# Mutating a minibinder against a DUF6323 family protein

The target was a DUF6323 family protein from Halanaerobiaceae: METNLSSKKYGLKLTEKDVSEIIKDRERVLNHQGRVELDIKVTVKIIEFLYSSPYVNQDNYSDTVIGLQEIFYYLKSETDDQIADDILLNKIFKLYENICAGSLELLRGREADKLINKIKYQDPDKEVADA

The starting design was a 73-residue minibinder: SHRLRQAQRLGERLLRLVAEYGLDPVFAKVTRNVVRLLEQAVAQGDEEKFDKAEKGLNSHAEVVEEEVEAALQ

Predicted complex (target, then binder):
Amino acid sequence: METNLSSKKYGLKLTEKDVSEIIKDRERVLNHQGRVELDIKVTVKIIEFLYSSPYVNQDNYSDTVIGLQEIFYYLKSETDDQIADDILLNKIFKLYENICAGSLELLRGREADKLINKIKYQDPDKEVADA
Amino acid sequence: SHRLRQAQRLGERLLRLVAEYGLDPVFAKVTRNVVRLLEQAVAQGDEEKFDKAEKGLNSHAEVVEEEVEAALQ
């Protein structure tokens, strides 16, 4: 599968090899978690979100897509699929863009832990997801 | 520009806080990177990139200040 999505604002693009690696990583994560998903909607939304990100450049574009994809499925698993995918993605995007300021390290660690705790114990906005 | 100079001063203050209070070096790495991105946005004339990165720096600063308060406990 190939996507035509690229960040034209900064001359960024995903090569055929980049897309293949993103999809392989998605399949690896899904298989590890015992998930079957027929569409790539989550991956596409991540690519589109990063399109206008100030933190992404040609050197980190593909790796950042992979990083956010892995973080999404990690958080989905840690919260027992209690949150709809779009809601969880938007929470991740806001954290990445604002308090993490483009740091996957902060997002994977400190901020992921905080978000998991909020969802498991105190977040009144969570929804039951079909996945 | 005035906004860039303000962001650079904030960045310098955050770096001093990370060093002074022995905070996780990731905070210094993020601070330096965002200030560099703001400088790039000015050089490129990219106001949208600047606005987004500026918001990120200000949000990051709040996190650093929370970590300083925790270190003072």

All structures and binding outcomes described here were computed, and none was measured in an experiment.

The site combined nonpolar patches with charged side chains. From the binder's second helix, Val26 and Phe27 rested against target Leu106, Leu37 met target Tyr55, and Lys29 formed a salt bridge with target Glu105. From the third helix, Lys49 and Lys52 lay against target Pro54, while Ser59 and Val63 met target Ile99. Binder Asp46 and Glu48 paired with target Lys9, and binder Glu66 and Glu67 with target Arg110.

Every mutation was in the binder. Each variant was built from and compared with the current lead, initially the starting design.

Variant 1. Lys29→Asn with Glu67→Lys greatly reduced predicted binding. Neutral Asn29 lost the salt bridge to target Glu105, while Lys67 placed a positive charge beside target Arg110, turning attraction into repulsion. The binder also shifted on the target. Either electrostatic change could have contributed.

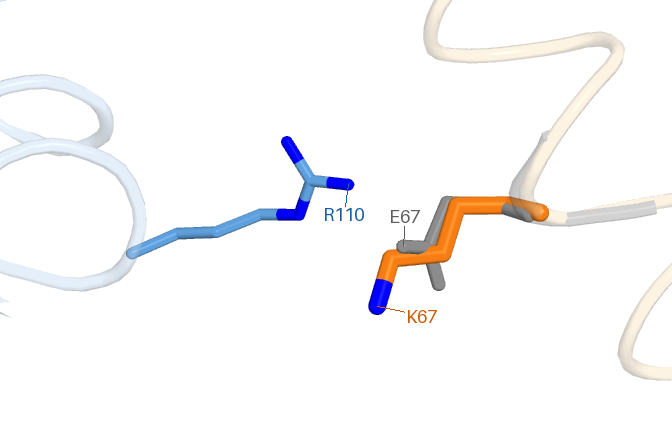
Glu67→Lys beside target Arg110, with the old side chain in gray, the new one in orange and the target in blue. Dashes in these pictures mark polar contacts in a single prediction; a bond that most other predictions lack is treated as absent in the text.

Variant 2. With Lys49→Tyr and Ser59→Asn, the design was predicted to bind far worse. Tyr49 kept its contact with target Pro54 and also reached Lys8 and Ser53, whereas Asn59 stayed against target Asn98 but lost Ile99. The larger polar amide may have fitted poorly where serine had sat, although its effect was not isolated.

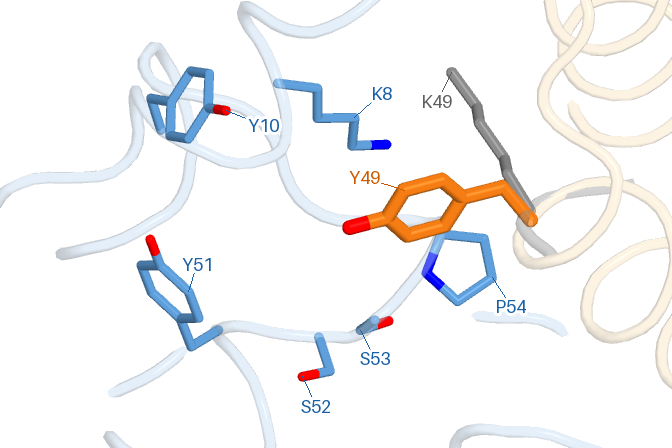
Lys49→Tyr among target residues including Lys8, Ser53 and Pro54.

Variant 3. Val26→Tyr and Lys52→Phe were predicted to be very harmful together. Val26 had rested on target Glu105 and Leu106, and Lys52 had hydrogen-bonded to the backbone of target Ser52. The variant could not be placed reliably on the target, so crowding by the two new rings remained only a possible explanation.

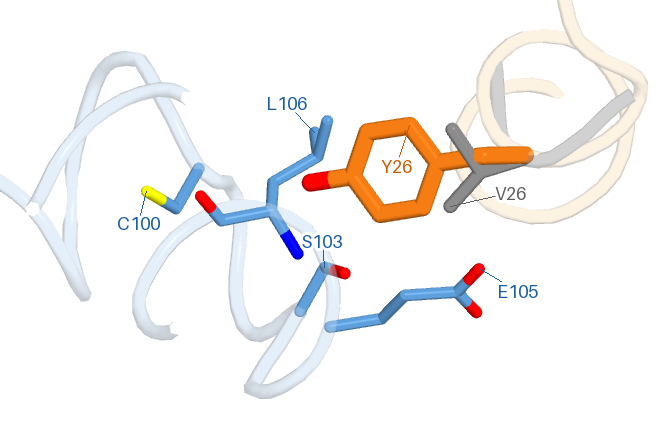
Val26→Tyr, overlaid on the earlier design's pose, near target Ser103, Glu105 and Leu106.

Variant 4. Leu37→Val with Lys52→Asn left predicted binding essentially unchanged, and neither was kept. Position 37 traded target Tyr55 for Pro54. Asn52 still touched target Pro54 but no longer bonded to the backbone of target Ser52, suggesting that this hydrogen bond was dispensable here.

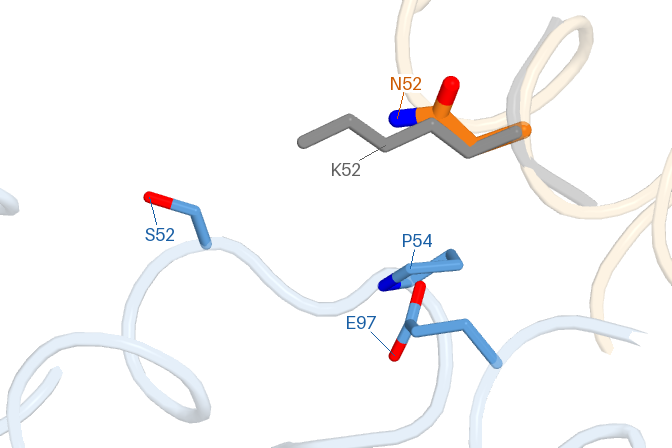
Lys52→Asn with target Ser52, Pro54 and Glu97.

Variant 5. Phe27→Lys plus Lys55→Leu was expected to reduce affinity sharply. Phe27 had covered target Leu106, while binder Lys55 had only grazed target Asn98. No dependable bound arrangement emerged, but a charged lysine was plausibly a poor substitute for an aromatic ring beside a leucine.

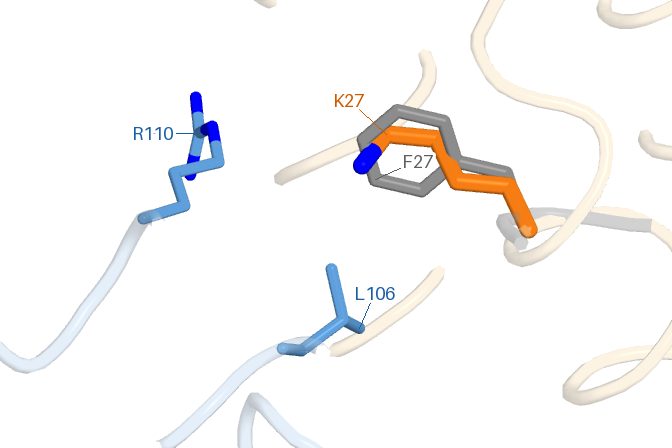
Phe27→Lys, superimposed on the earlier design's pose, with target Leu106 and Arg110.

Variant 6. Predicted binding was much reduced by Val34→Ile and Glu48→Met. Ile34 turned a marginal contact with target Ala101 into a firmer one, but uncharged Met48 gave up the salt bridge to target Lys9 and found no steady partner. The lost charge pair may have outweighed the extra packing, or the isoleucine may itself have been unfavorable.

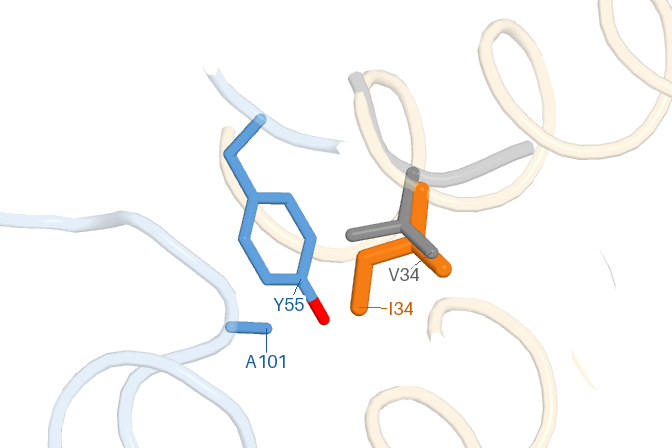
Val34→Ile beside target Tyr55 and Ala101.

Variant 7. The combination of Gln6→Lys, Phe27→Tyr, Lys29→Arg and Val34→Ala was predicted to be harmless, but offered no clear gain and was not adopted. Tyr27 stayed on target Leu106 and added a hydrogen bond to Arg110, and Arg29 preserved the salt bridge with target Glu105. Position 6 had no steady contact either way, and Ala34 shed only faint ones. Conserving the ring and the charge probably explained the tolerance.

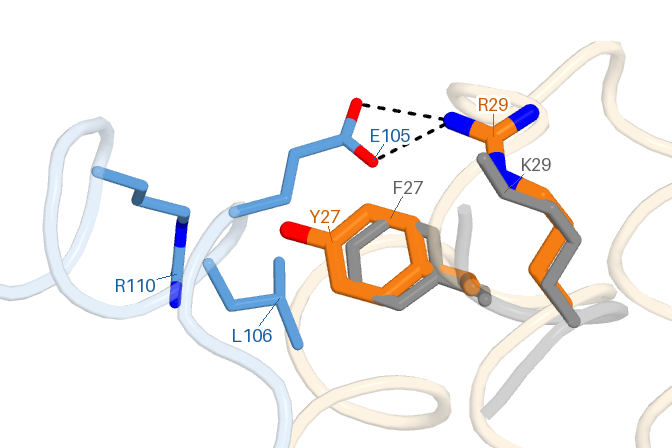
Phe27→Tyr and Lys29→Arg with target Glu105, Leu106 and Arg110.

Variant 8. A design carrying Gly56→Asp and Glu67→Met was predicted to bind much worse. Its position on the target was uncertain, leaving only the old contacts as a guide. Gly56 had lightly touched target Tyr55, Glu97, Asn98 and Ala101, so an aspartate might have been crowded there or repelled by Glu97. Methionine also lacked the charge with which Glu67 had engaged target Arg110.

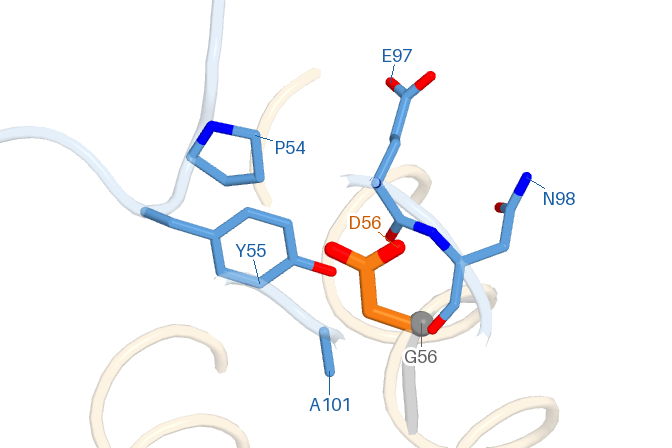
Gly56→Asp, overlaid on the earlier design's pose, near target Tyr55, Glu97, Asn98 and Ala101.

Variant 9. Val42→Ala with Lys52→Arg improved predicted binding. Arg52 retained both the hydrogen bond to the backbone of target Ser52 and the contact with Pro54, and it added a salt bridge to target Glu97. Arginine's broad guanidinium group can serve several partners at once. It was the likelier source of the gain, since position 42 had no steady target contact before or after, but neither mutation was tested alone. Both were carried forward in the current lead.

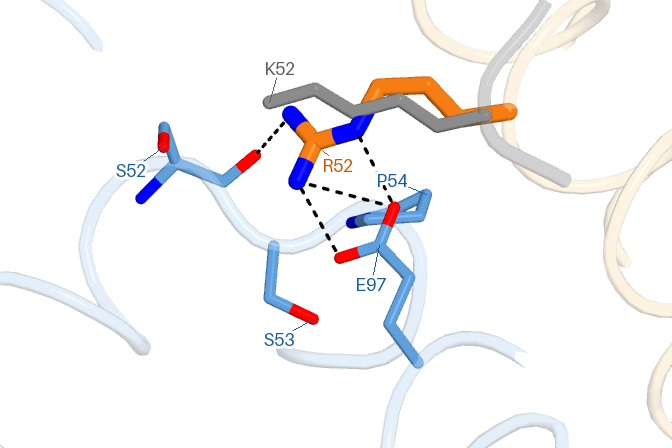
Lys52→Arg with target Ser52, Ser53, Pro54 and Glu97.

Variant 10. Introducing Val30→Trp and Lys49→Trp was predicted to be severely harmful. Val30 had sat against target Leu106 and Lys49 against target Pro54, and no trustworthy complex was obtained with the replacements. Tryptophan can cover nonpolar surfaces well, but its double ring may have been too large at one or both positions.

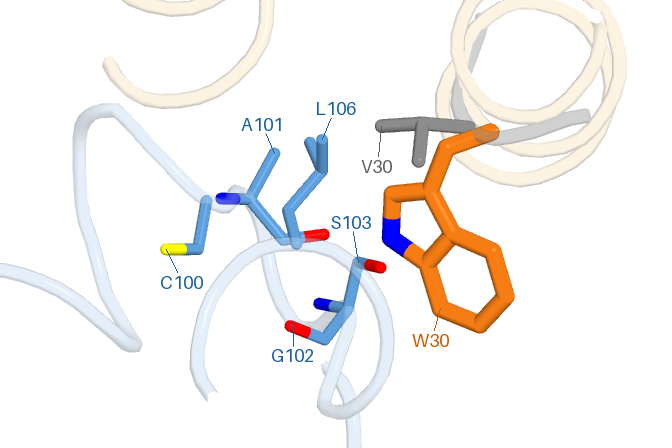
Val30→Trp, placed on the earlier design's pose, near target Ala101, Ser103 and Leu106.

Variant 11. Together, Val26→Phe, Val34→Ile, Leu37→Phe and Ser59→Ile were expected to reduce affinity greatly. The original residues had spanned target Glu105, Leu106, Tyr55, Asn98 and Ile99, with Val34 only lightly engaged. All four mutations added nonpolar bulk, which may have kept the helices from settling, but the binding geometry was too uncertain to reveal a cause.

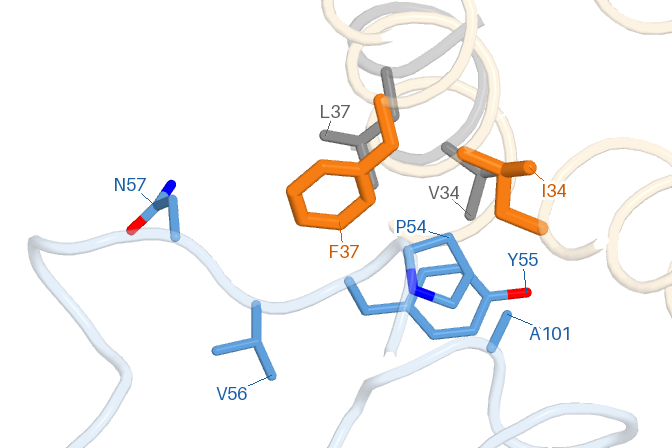
Leu37→Phe and Val34→Ile near target Pro54, Tyr55 and Ala101.

Variant 12. After Val30→Leu, Leu37→Met, Ala53→Asp and Glu67→Asn, predicted binding was strongly reduced. The new contacts could not be assigned with confidence. Positions 30 and 37, formerly against target Leu106 and Tyr55, stayed nonpolar but changed shape. Asp53 brought a charge where alanine had brushed target Pro54 and Tyr55, and Asn67 removed one that had paired with target Arg110. Any of these could have mattered.

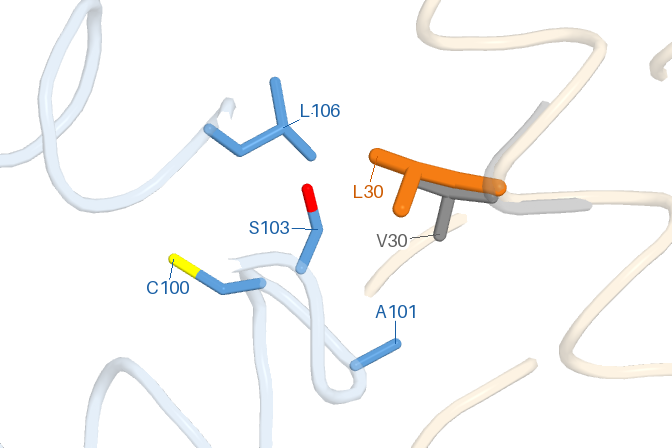
Val30→Leu, superimposed on the earlier design's pose, with target Cys100, Ala101, Ser103 and Leu106.

Variant 13. Arg52→Gln, Ala53→Pro, Ser59→Ala and Glu67→Lys gave a design predicted to bind far worse. No reliable placement was found, though the chemistry suggested several causes. Gln52 lacked the charge that had paired with target Glu97, Lys67 carried the same charge as target Arg110, and Ala59 trimmed a side chain that had met target Asn98 and Ile99. Proline, which cannot donate a backbone hydrogen bond, may also have distorted the third helix.

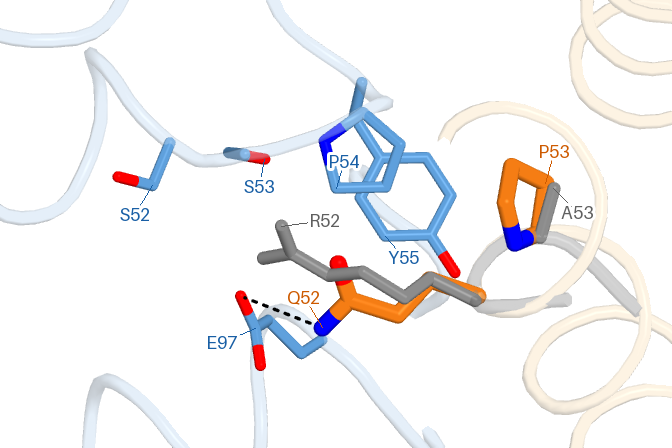
Arg52→Gln and Ala53→Pro near target Ser52, Pro54, Tyr55 and Glu97.

Variant 14. Pairing Lys49→Tyr with Glu67→Tyr reduced predicted binding. Tyr49 kept target Pro54, added contacts with Lys8 and Ser52, and hydrogen-bonded to the latter's backbone. Tyr67 still lay against target Arg110, but a hydrogen bond replaced the salt bridge. The added contacts brought no net benefit, perhaps because a neutral hydroxyl suited that arginine less well than a carboxylate did.

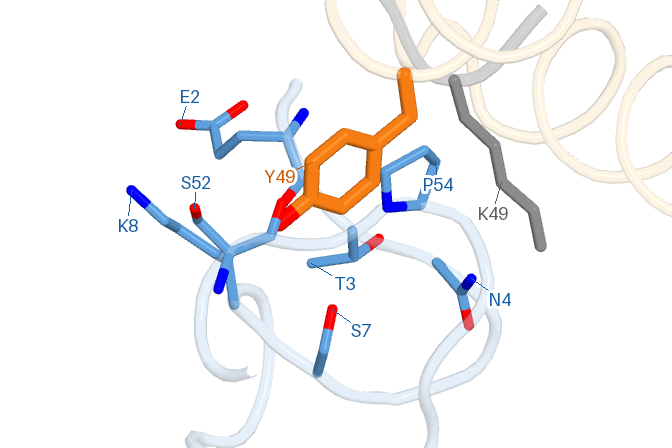
Lys49→Tyr among target residues including Lys8, Ser52 and Pro54.

Variant 15. The set Val26→Thr, Val34→Arg, Val63→Ile and Glu66→Arg was predicted to be highly harmful. Without a credible complex, the reasons remained tentative. Thr26 added polarity where valine had met target Leu106, Arg34 added bulk and charge near target Tyr55 and Ala101, and Ile63 enlarged a side chain already touching target Ile99. Glu66 had only skimmed target Arg110 and Lys114 in the current lead, but an arginine there could have repelled both.

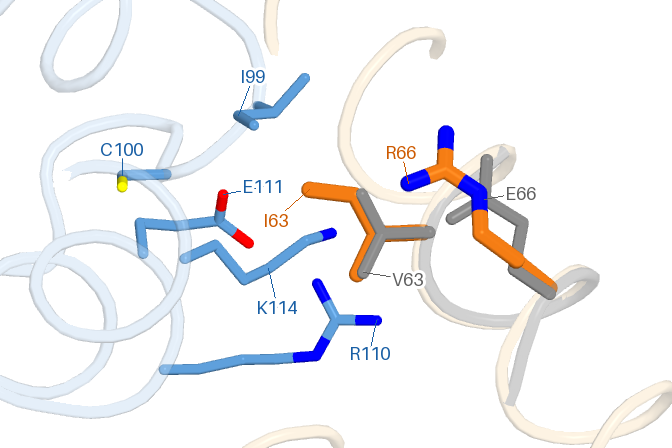
Val63→Ile and Glu66→Arg, overlaid on the earlier design's pose, near target Ile99, Arg110 and Lys114.

Variant 16. Together, Val26→Met, Val30→Ile, Ala53→Leu and His60→Phe were expected to enhance affinity. Met26 maintained the contacts with target Glu105 and Leu106, and Ile30 reached target Ser103 as well as Leu106. Two marginal positions became properly engaged, with Leu53 against target Pro54 and Tyr55 and Phe60 against target Ala101 and Leu106. Nearby, binder Val63 gained packing against target Arg110 while binder Glu67 lost it, and binder Phe27 ceased to rest on target Leu106 and Arg110. Better filling of nonpolar gaps was a plausible explanation, though no single mutation could be credited. All four entered the current lead.

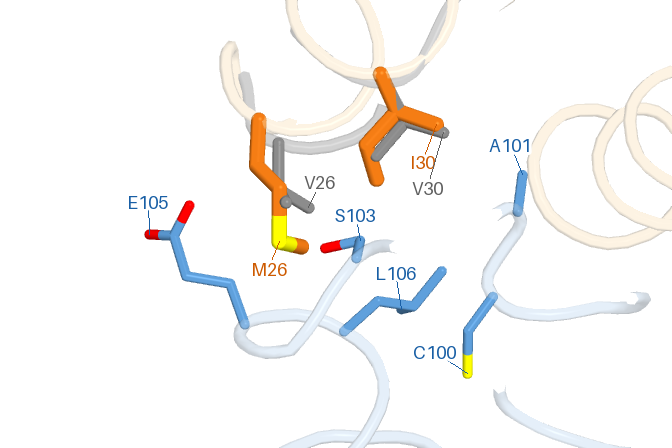
Val30→Ile and Val26→Met near target Ser103, Glu105 and Leu106.

Variant 17. With Asp46→Tyr, Leu53→Met, Gly56→Ser and Val63→Trp, predicted binding was greatly reduced. Asp46 had been only loosely in touch with target Lys9, whereas Leu53 had covered target Pro54 and Tyr55, and Val63 target Ile99 and Arg110. The variant had no well-defined bound position. Crowding from tryptophan, or from adding a side chain at Gly56, was possible but unconfirmed.

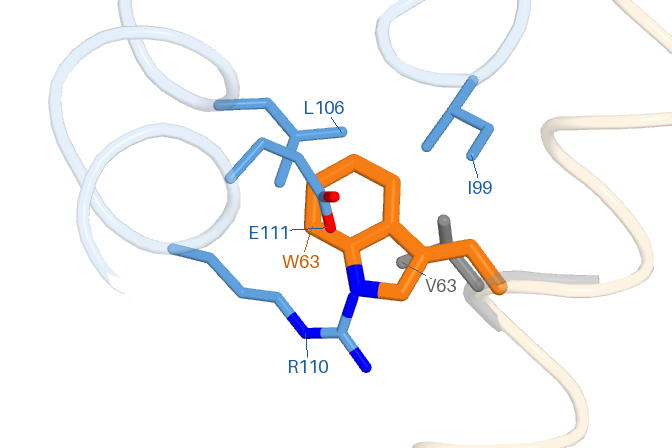
Val63→Trp, placed on the earlier design's pose, with target Ile99, Leu106, Arg110 and Glu111.

The best design overall was variant 16, which was predicted to bind far better than the start and had a confidently modelled interface. It carried Val26→Met, Val30→Ile, Val42→Ala, Lys52→Arg, Ala53→Leu and His60→Phe.

Its sequence was: SHRLRQAQRLGERLLRLVAEYGLDPMFAKITRNVVRLLEQAAAQGDEEKFDRLEKGLNSFAEVVEEEVEAALQ

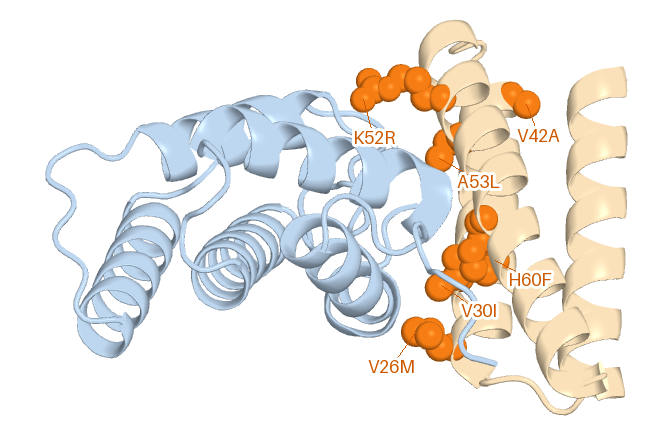
The whole final complex, with the target in pale blue, the binder in pale orange and the side chains that differ from the start as orange spheres.

Against this target, the predictions favored nonpolar side chains sized to their surroundings. Binder Met26, Ile30 and Phe60 gathered around target Leu106, while binder Leu37, Lys49 and Leu53 covered the patch formed by target Pro54 and Tyr55. Compact Ser59 and Val63 on the binder met target Ile99.

They also favored complementary charges: arginine at binder position 52, spanning target Ser52 and Glu97, and glutamates at binder positions 66 and 67, facing the basic patch of target Arg110 and Lys114. Every variant that replaced binder Glu67 was predicted to bind worse, although each carried other mutations too.

With the same caution about combined mutations, the predictions argued against positive charges at binder positions 27, 66 and 67, aromatic rings at 26, tryptophan at 30 or 63, aspartate or proline at 53, and replacement of Gly56 or Ser59. Added bulk alone was no guide to predicted affinity, and the favored design filled out lightly engaged positions while keeping its salt bridges to target Glu97 and Arg110.